# Designing a minibinder for a tRNA methyltransferase

How can a small protein grip a surface that mixes positive charge with greasy patches? This site on tRNA (pseudouridine(54)-N(1))-methyltransferase from Thermoprotei offers lysines, arginines, nonpolar side chains and exposed backbone. Every polar group that a binder covers gives up contact with water and needs something in return.

Target sequence: MRYIVLVVDNIGFFIDRTSVLSRCVSAAIFLSHNLRGDVIFRIFVRDGEYLITFKPTSLRNVRADEQSMGGILKKAYKAMARSIVKTKKIHHGVVLARKSFIAALKRPPETLLLYEASNGKDLRNIKLSGKYNNILYVLSSNLKYTSFEVEYFISHDFIPISVSVSPVSIDARIVLFNNEMDRRGI

Starting binder, 66 residues: NKEKERLEMYVEYEDDPYSEEYSQALLKLIDMGSQKAKPYLEEAAENEDYKNKELKKRAKEFIASN

In silico complex, binder last:
């Protein structure tokens, strides 16, 4: 399994940057016209501690285009703007919940733990041993992290990585991450 | 037992709690007396998006008894 976690500051990102988020969802869970059944995509919202999860194997009536996904993201925005407390089904395979940062990074045992950092190791040079059955890849919208988040990464042996030497958008970083995993047969 | 632990891990790490598979896992964990399942049963019992009436009823009964 690949767990891809995008960290954003607040719910305003869902309205102000809808097209960026739509491309991130597509980059994470679509391959051409098909869904990536082995990927889970999570968006963690720092302010309010919201988690939006996309599970491709549960998705219904969704196309690999920015406009179709934009509607689902706006529905999530409206639910968060109403300050929901309970977990809510936004769409088939799309779940909104109140979760901590630690809960947003929940993973099974034997998961390789990576985060996108400006000074991270080139992902192409990271050795993937046979002891890992899963990968968790975290990136923030601006590649900046709080001191709490950095402390969590260090204390749990997350590897700081970079998918690109050039400055690229976060949706492009997700494409590059998935491409490297695909190239390795992971 | 190994099946109880497998179901407890499945429920803990599952990202879509609205699937039929998830609901059946919770029902089995009720039958097995799983205490680790309680937070997930509390969520299912109180959440209107859960449509499985048997799960909601049995979850409420389990929580009240434990």
């Amino acid at each position: 399994m690949r767990y891809i976690v995008l960290v954003v500051d607040n719910i305003g990102f869902f309205i102000d940057r809808t097209s960026v988020l739509s491309r991130c969802v597509s980059a994470a869970i679509f391959l051409s016209h098909n869904l990536r059944g082995d990927v889970i995509f999570r968006i963690f919202v720092r302010d309010g501690e919201y988690l939006i999860t996309f599970k491709p194997t549960s998705l219904r009536n969704v196309r690999a285009d920015e406009q179709s996904m934009g509607g689902i993201l706006k529905k999530a925005y409206k639910a968060m703007a109403r300050s929901i407390v309970k977990t809510k089904k936004i769409h088939h395979g799309v779940v909104l919940a109140r979760k901590s940062f630690i809960a947003a990074l929940k993973r099974p045992p034997e998961t390789l733990l990576l985060y996108e950092a400006s000074n991270g190791k080139d992902l192409r040079n990271i050795k993937l041993s046979g002891k890992y059955n899963n990968i968790l890849y975290v990136l923030s919208s601006n590649l900046k992290y709080t001191s709490f988040e950095v402390e969590y990464f260090i204390s749990h042996d997350f590897i700081p990585i970079s998918v690109s030497v050039s400055p690229v958008s976060i949706d492009a970083r997700i494409v590059l991450f998935n491409n490297e995993m695909d190239r390795r047969g992971i | 037992n190994k099946e109880k632990e497998r179901l407890e891990m499945y429920v803990e790490y599952e990202d879509d709690p609205y699937s039929e598979e998830y609901s059946q896992a919770l029902l089995k964990l009720i039958d097995m007396g799983s205490q680790k399942a309680k937070p997930y049963l509390e969520e299912a019992a109180e959440n209107e998006d859960y449509k499985n009436k048997e799960l909601k009823k049995r979850a409420k009964e389990f929580i009240a008894s434990n």

All structures and effects on binding here are computed, and none has been tested experimentally. Each trial modifies the best design so far and is compared with it. Substitutions always refer to the binder.

## Trial 1: E12Y+Y18F+S19T

E12, in the first helix, grazes target K106. In the following loop, Y18 lies against target T87, K88, K89 and V95 and hydrogen-bonds to the T87 backbone, while S19 has no steady contact. Is binding preserved in this variant?

Prediction: Preserved and greatly improved, so all three substitutions are kept. Y12 makes a backbone hydrogen bond with target K106, T19 brushes S58, and binder D16 gains contact with V95. F18 loses the hydrogen bond but keeps the packing, suggesting that the ring is what counts, although this trial cannot divide the credit.

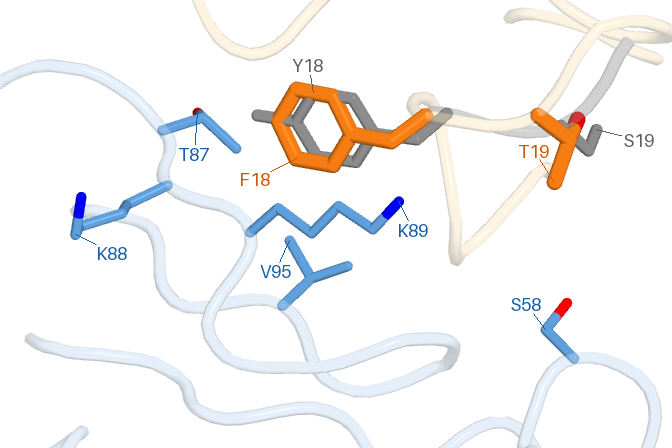
Y18F and S19T near target S58, T87, K88, K89 and V95, with old side chains gray, new ones orange and target residues blue. These views use one predicted model apiece and draw its polar contacts as dashes; only those that persist from model to model count as bonds in the text.

## Trial 2: Y13W+D15W+E43H

Y13, in the first helix, rests on target R107 and P108. Loop residue D15 touches target I40 and T53 and forms a salt bridge with R42. E43, in the third helix, hydrogen-bonds to target T87. Do these substitutions weaken binding?

Prediction: Yes, severely. No reliable complex emerges. Added bulk and the loss of two acids are both plausible causes.

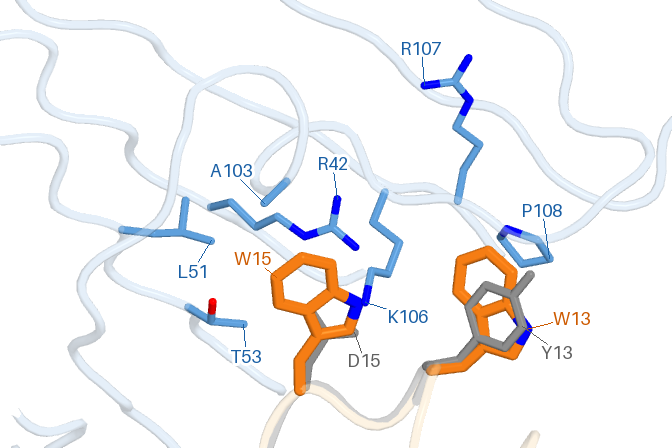
D15W and Y13W near target R42, T53, K106, R107 and P108.

## Trial 3: D16Y+E43Y+N47L

Loop residue D16 touches target K55 and V95 and hydrogen-bonds to S58. E43 and loop residue N47 both hydrogen-bond to target T87. Does replacing them hurt binding?

Prediction: Yes, it hurts badly. The binder's placement becomes uncertain, perhaps because greasier side chains cannot reproduce those polar contacts.

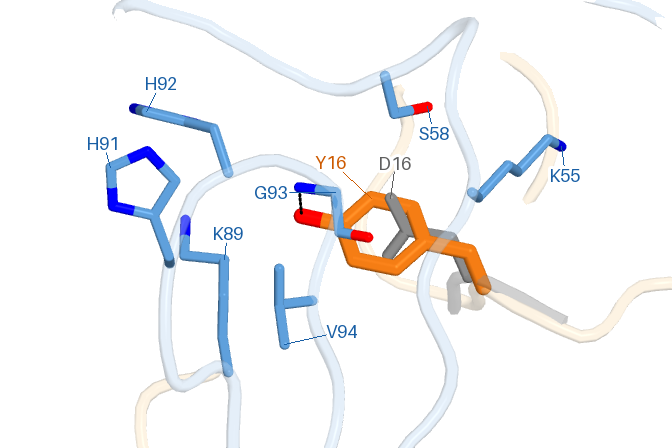
D16Y near target K55, S58 and K89.

## Trial 4: D15W+T19Y+E43L

D15 pairs with target R42, T19 skims target S58, and E43 bonds to target T87. Is binding preserved after these changes?

Prediction: No, it is greatly reduced, with no dependable bound arrangement. Tryptophan cannot form the salt bridge, nor leucine the side-chain hydrogen bonds, but their effects are not separated.

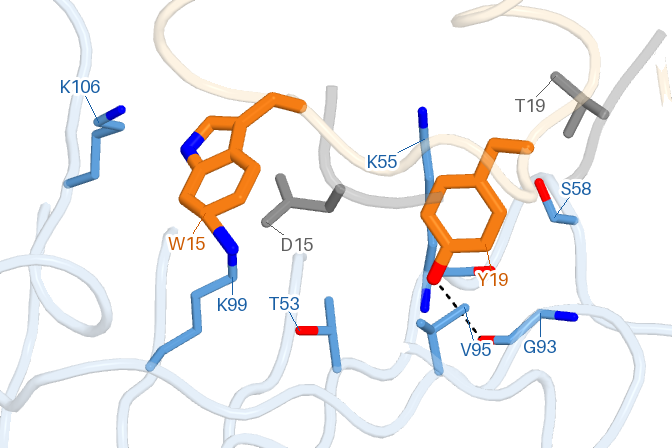
T19Y and D15W near target T53, K55, S58 and V95.

## Trial 5: Y12V+Y13F+F18K

Y12 has a backbone hydrogen bond with target K106, Y13 meets target R107 and P108, and F18 covers target T87, K88, K89 and V95. Does this combination weaken binding?

Prediction: Yes, sharply. The complex cannot be modeled with confidence. Placing a lysine beside target lysines may be costly, though the two helix substitutions could contribute.

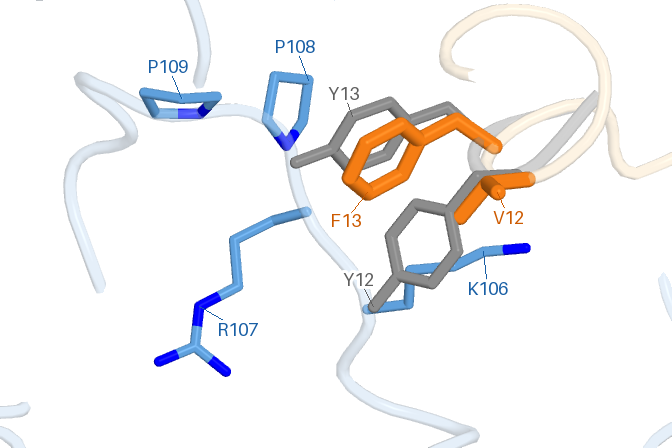
Y13F and Y12V laid onto the earlier design's pose, near target K106, R107, P108 and P109.

## Trial 6: E46D

E46, in the loop after the third helix, makes a backbone hydrogen bond with target K86. Does shortening it hurt binding?

Prediction: No, it helps, and D46 is carried forward. D46 has no steady target contact, while binder E42 now makes a backbone hydrogen bond with K86. The loop may settle more favorably, but the contacts alone do not explain the gain.

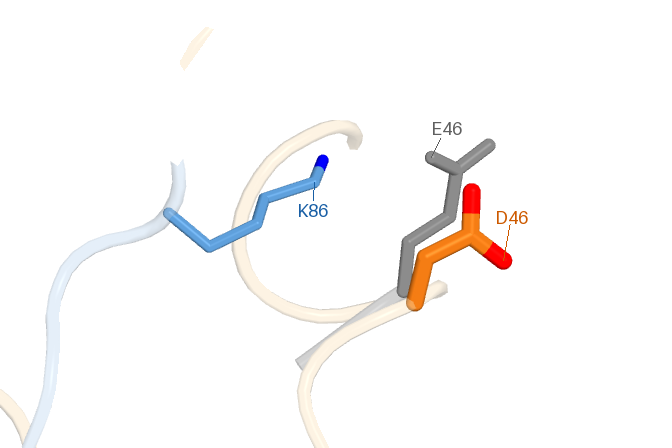
E46D near target K86.

## Trial 7: K51E

Loop residue K51 has no lasting contact with the target. Is binding preserved when its charge is reversed?

Prediction: Yes, essentially preserved. E51 only grazes target K89, probably too peripheral a contact to matter. The best design so far retains K51.

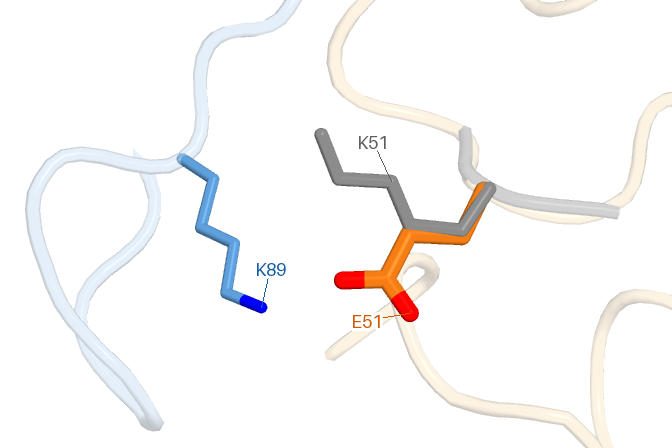
K51E near target K89.

## Trial 8: Y13D+D46M+D49F

Y13 packs against target R107 and P108, and D46 has no stable partner. Loop residue D49 touches target K89 and hydrogen-bonds to its backbone. Do these substitutions weaken binding?

Prediction: Yes, greatly. No convincing docked structure results. Losing the ring at 13 or the carboxylate at 49 could each be responsible.

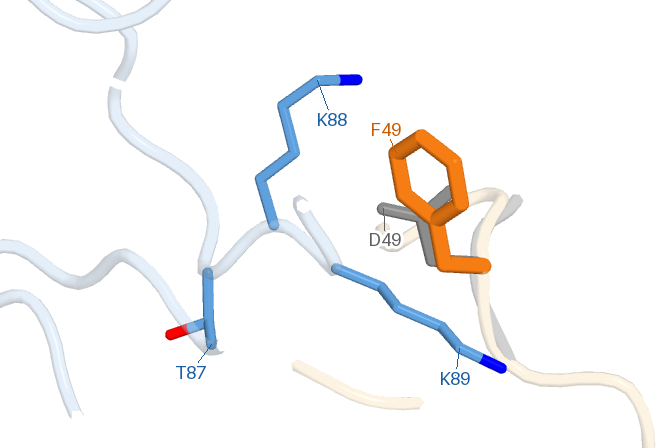
D49F laid onto the earlier design's pose, near target T87, K88 and K89.

## Trial 9: E42N+E43D+K51E

In the third helix, E42 has a backbone hydrogen bond with target K86, while E43 touches K86 and T87 and hydrogen-bonds to the latter. K51 has no steady partner. Does this combination hurt binding?

Prediction: No, it helps, and all three join the best design so far. N42 and D43 keep the hydrogen bonds, and E51 makes no steady contact. Binder A45 gains a backbone hydrogen bond with target K86, and binder D49 a salt bridge with target K88. Since K51E alone changed little, the shorter helix side chains may be letting this region fit better.

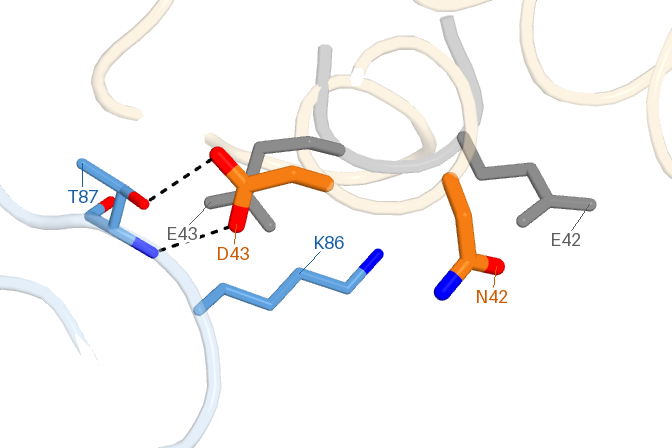
E43D and E42N near target K86 and T87.

## Trial 10: D15A+D43N+D49E

D15 touches target I40 and T53 and now pairs with both R42 and K106. D43 bonds to target T87, and D49 engages target K88 and K89. Is binding preserved in this variant?

Prediction: No, it is greatly reduced. N43 and E49 keep their predecessors' contacts. A15 touches target I40 and K55 but loses both salt bridges, making it the likeliest cause, though it is not tested alone.

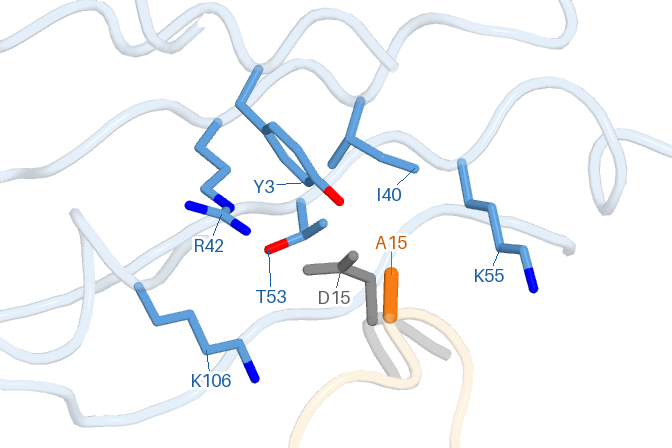
D15A near target I40, R42, T53, K55 and K106.

## Trial 11: D43T

D43 rests against target T87, hydrogen-bonding to both its side chain and its backbone. Does D43T weaken binding?

Prediction: Yes, it does. T43 hardly reaches T87. Binder N42 and A45 lose their backbone bonds with target K86, although binder D46 gains one. The short, branched threonine apparently cannot supply the bonds that aspartate, glutamate and asparagine all make here.

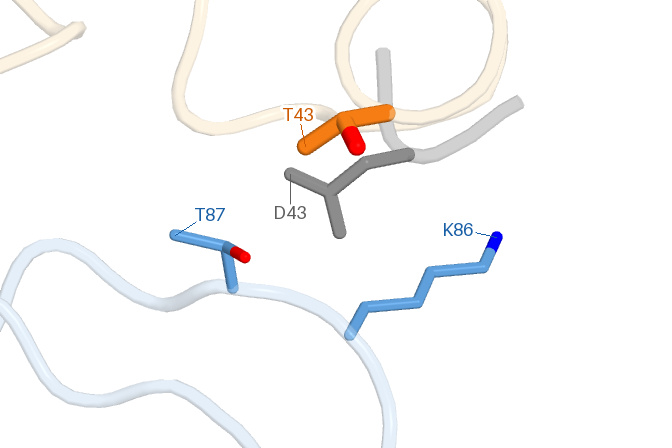
D43T near target K86 and T87.

## Trial 12: D49Y

D49 lies against target K88 and K89, forming a salt bridge with the first and a hydrogen bond to the backbone of the second. Does D49Y hurt binding?

Prediction: Yes, it hurts. Y49 still touches both lysines but makes neither polar interaction, so packing alone seems a poor exchange for the carboxylate.

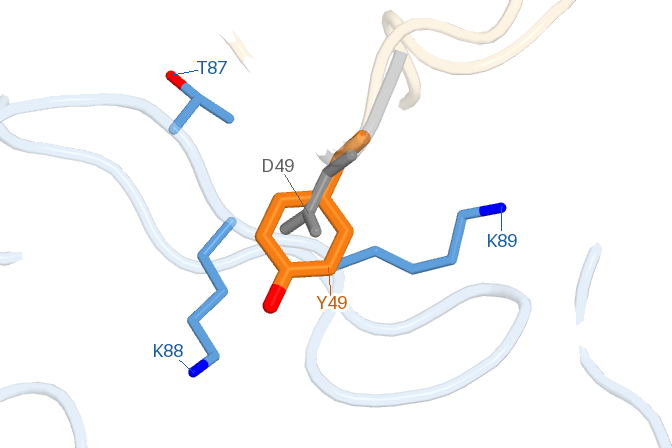
D49Y near target T87, K88 and K89.

## Trial 13: F18Y

F18 sits against target T87, K88, K89 and V95. Is binding preserved when the starting tyrosine returns?

Prediction: No, it is reduced. Y18 hydrogen-bonds to the T87 side chain and the backbone of T87, K88 and K89, but it no longer packs against T87, and binder D49 loses its packing against K88. The new bonds may not repay the cost of stripping water from the hydroxyl and accommodating it.

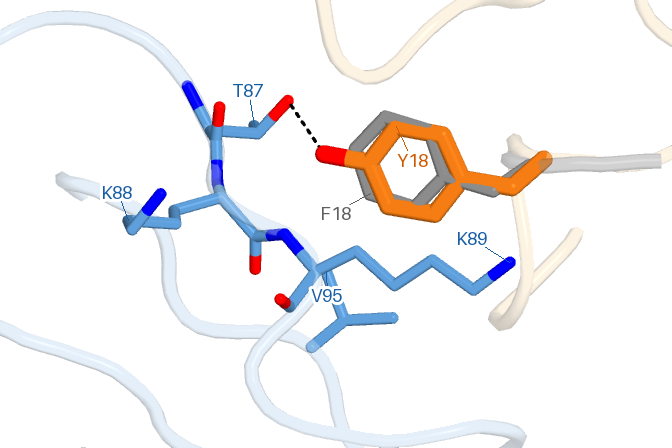
F18Y near target T87, K88, K89 and V95.

## Trial 14: F18L

The F18 ring spans target T87, K88, K89 and V95. Does another nonpolar residue, leucine, weaken binding?

Prediction: Yes, by a large margin. L18 reaches only T87 and K89, while binder D49 loses its salt bridge with K88 and its packing against K89. The broad ring probably both fills this space and supports the neighboring contacts.

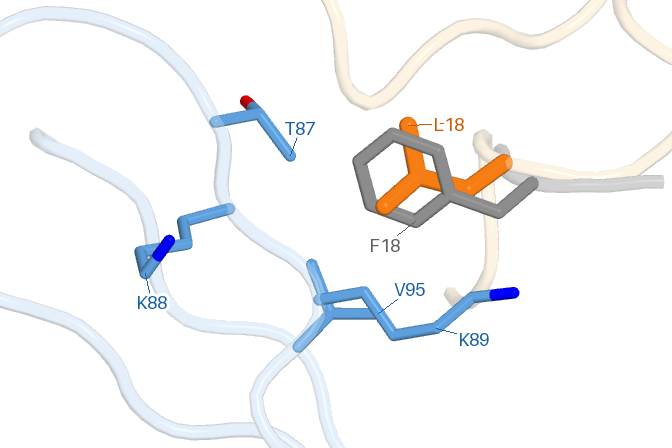
F18L near target T87, K88, K89 and V95.

## Trial 15: F18N+N47E+D49E

F18 covers the same patch, N47 touches target K86 and bonds to the T87 backbone, and D49 engages target K88 and K89. Do these substitutions hurt binding?

Prediction: Yes, severely. No trustworthy binding mode is found. Losing the ring is a likely cause, given the leucine result, but N47E also removes a hydrogen-bond donor, and the effects cannot be separated.

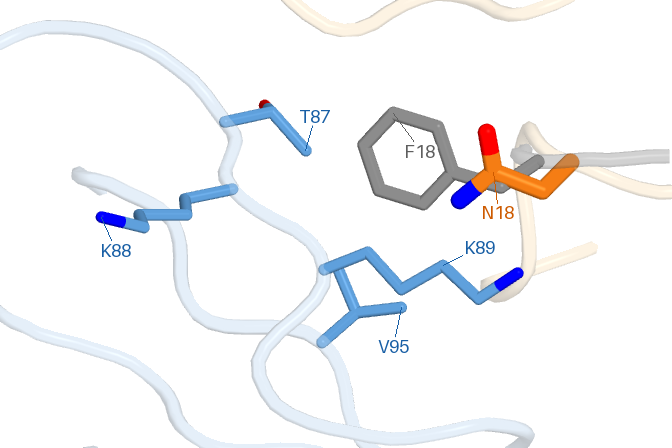
F18N near target T87, K88, K89 and V95.

## What the target wants

The best design overall comes from trial 9 and carries E12Y+Y18F+S19T+E42N+E43D+E46D+K51E. Its interface is modeled with confidence, and it is predicted to bind far better than the starting design.

Final binder: NKEKERLEMYVYYEDDPFTEEYSQALLKLIDMGSQKAKPYLNDAADNEDYENKELKKRAKEFIASN

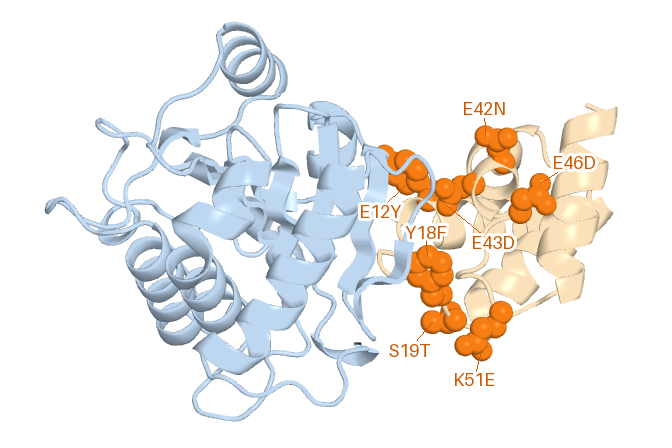
The whole final complex, with the target pale blue, the binder pale orange and side chains that differ from the start shown as orange spheres.

The predictions favor a nonpolar aromatic ring flanked by well-placed acids. At binder position 18, phenylalanine suits target T87, K88, K89 and V95 better than tyrosine or leucine. Aspartate at 49 pairs with target K88 and bonds to the K89 backbone, while aspartate at 43 hydrogen-bonds to target T87. An acid at 15, between target R42 and K106, also appears important, although that evidence comes from combined substitutions.

Supporting contacts, not tested individually, include binder Y13 against target R107 and P108, binder E14 with target K55, binder D16 with target S58, and binder N47 with the target T87 backbone. At binder position 46, the models prefer aspartate to glutamate.

The predictions argue against shrinking the ring at 18 or adding a hydroxyl to it, against threonine at 43, and against trading interface acids for bulky, greasy residues. They favor negative charge where it has a specific partner, since adding it at peripheral position 51 makes little difference on its own.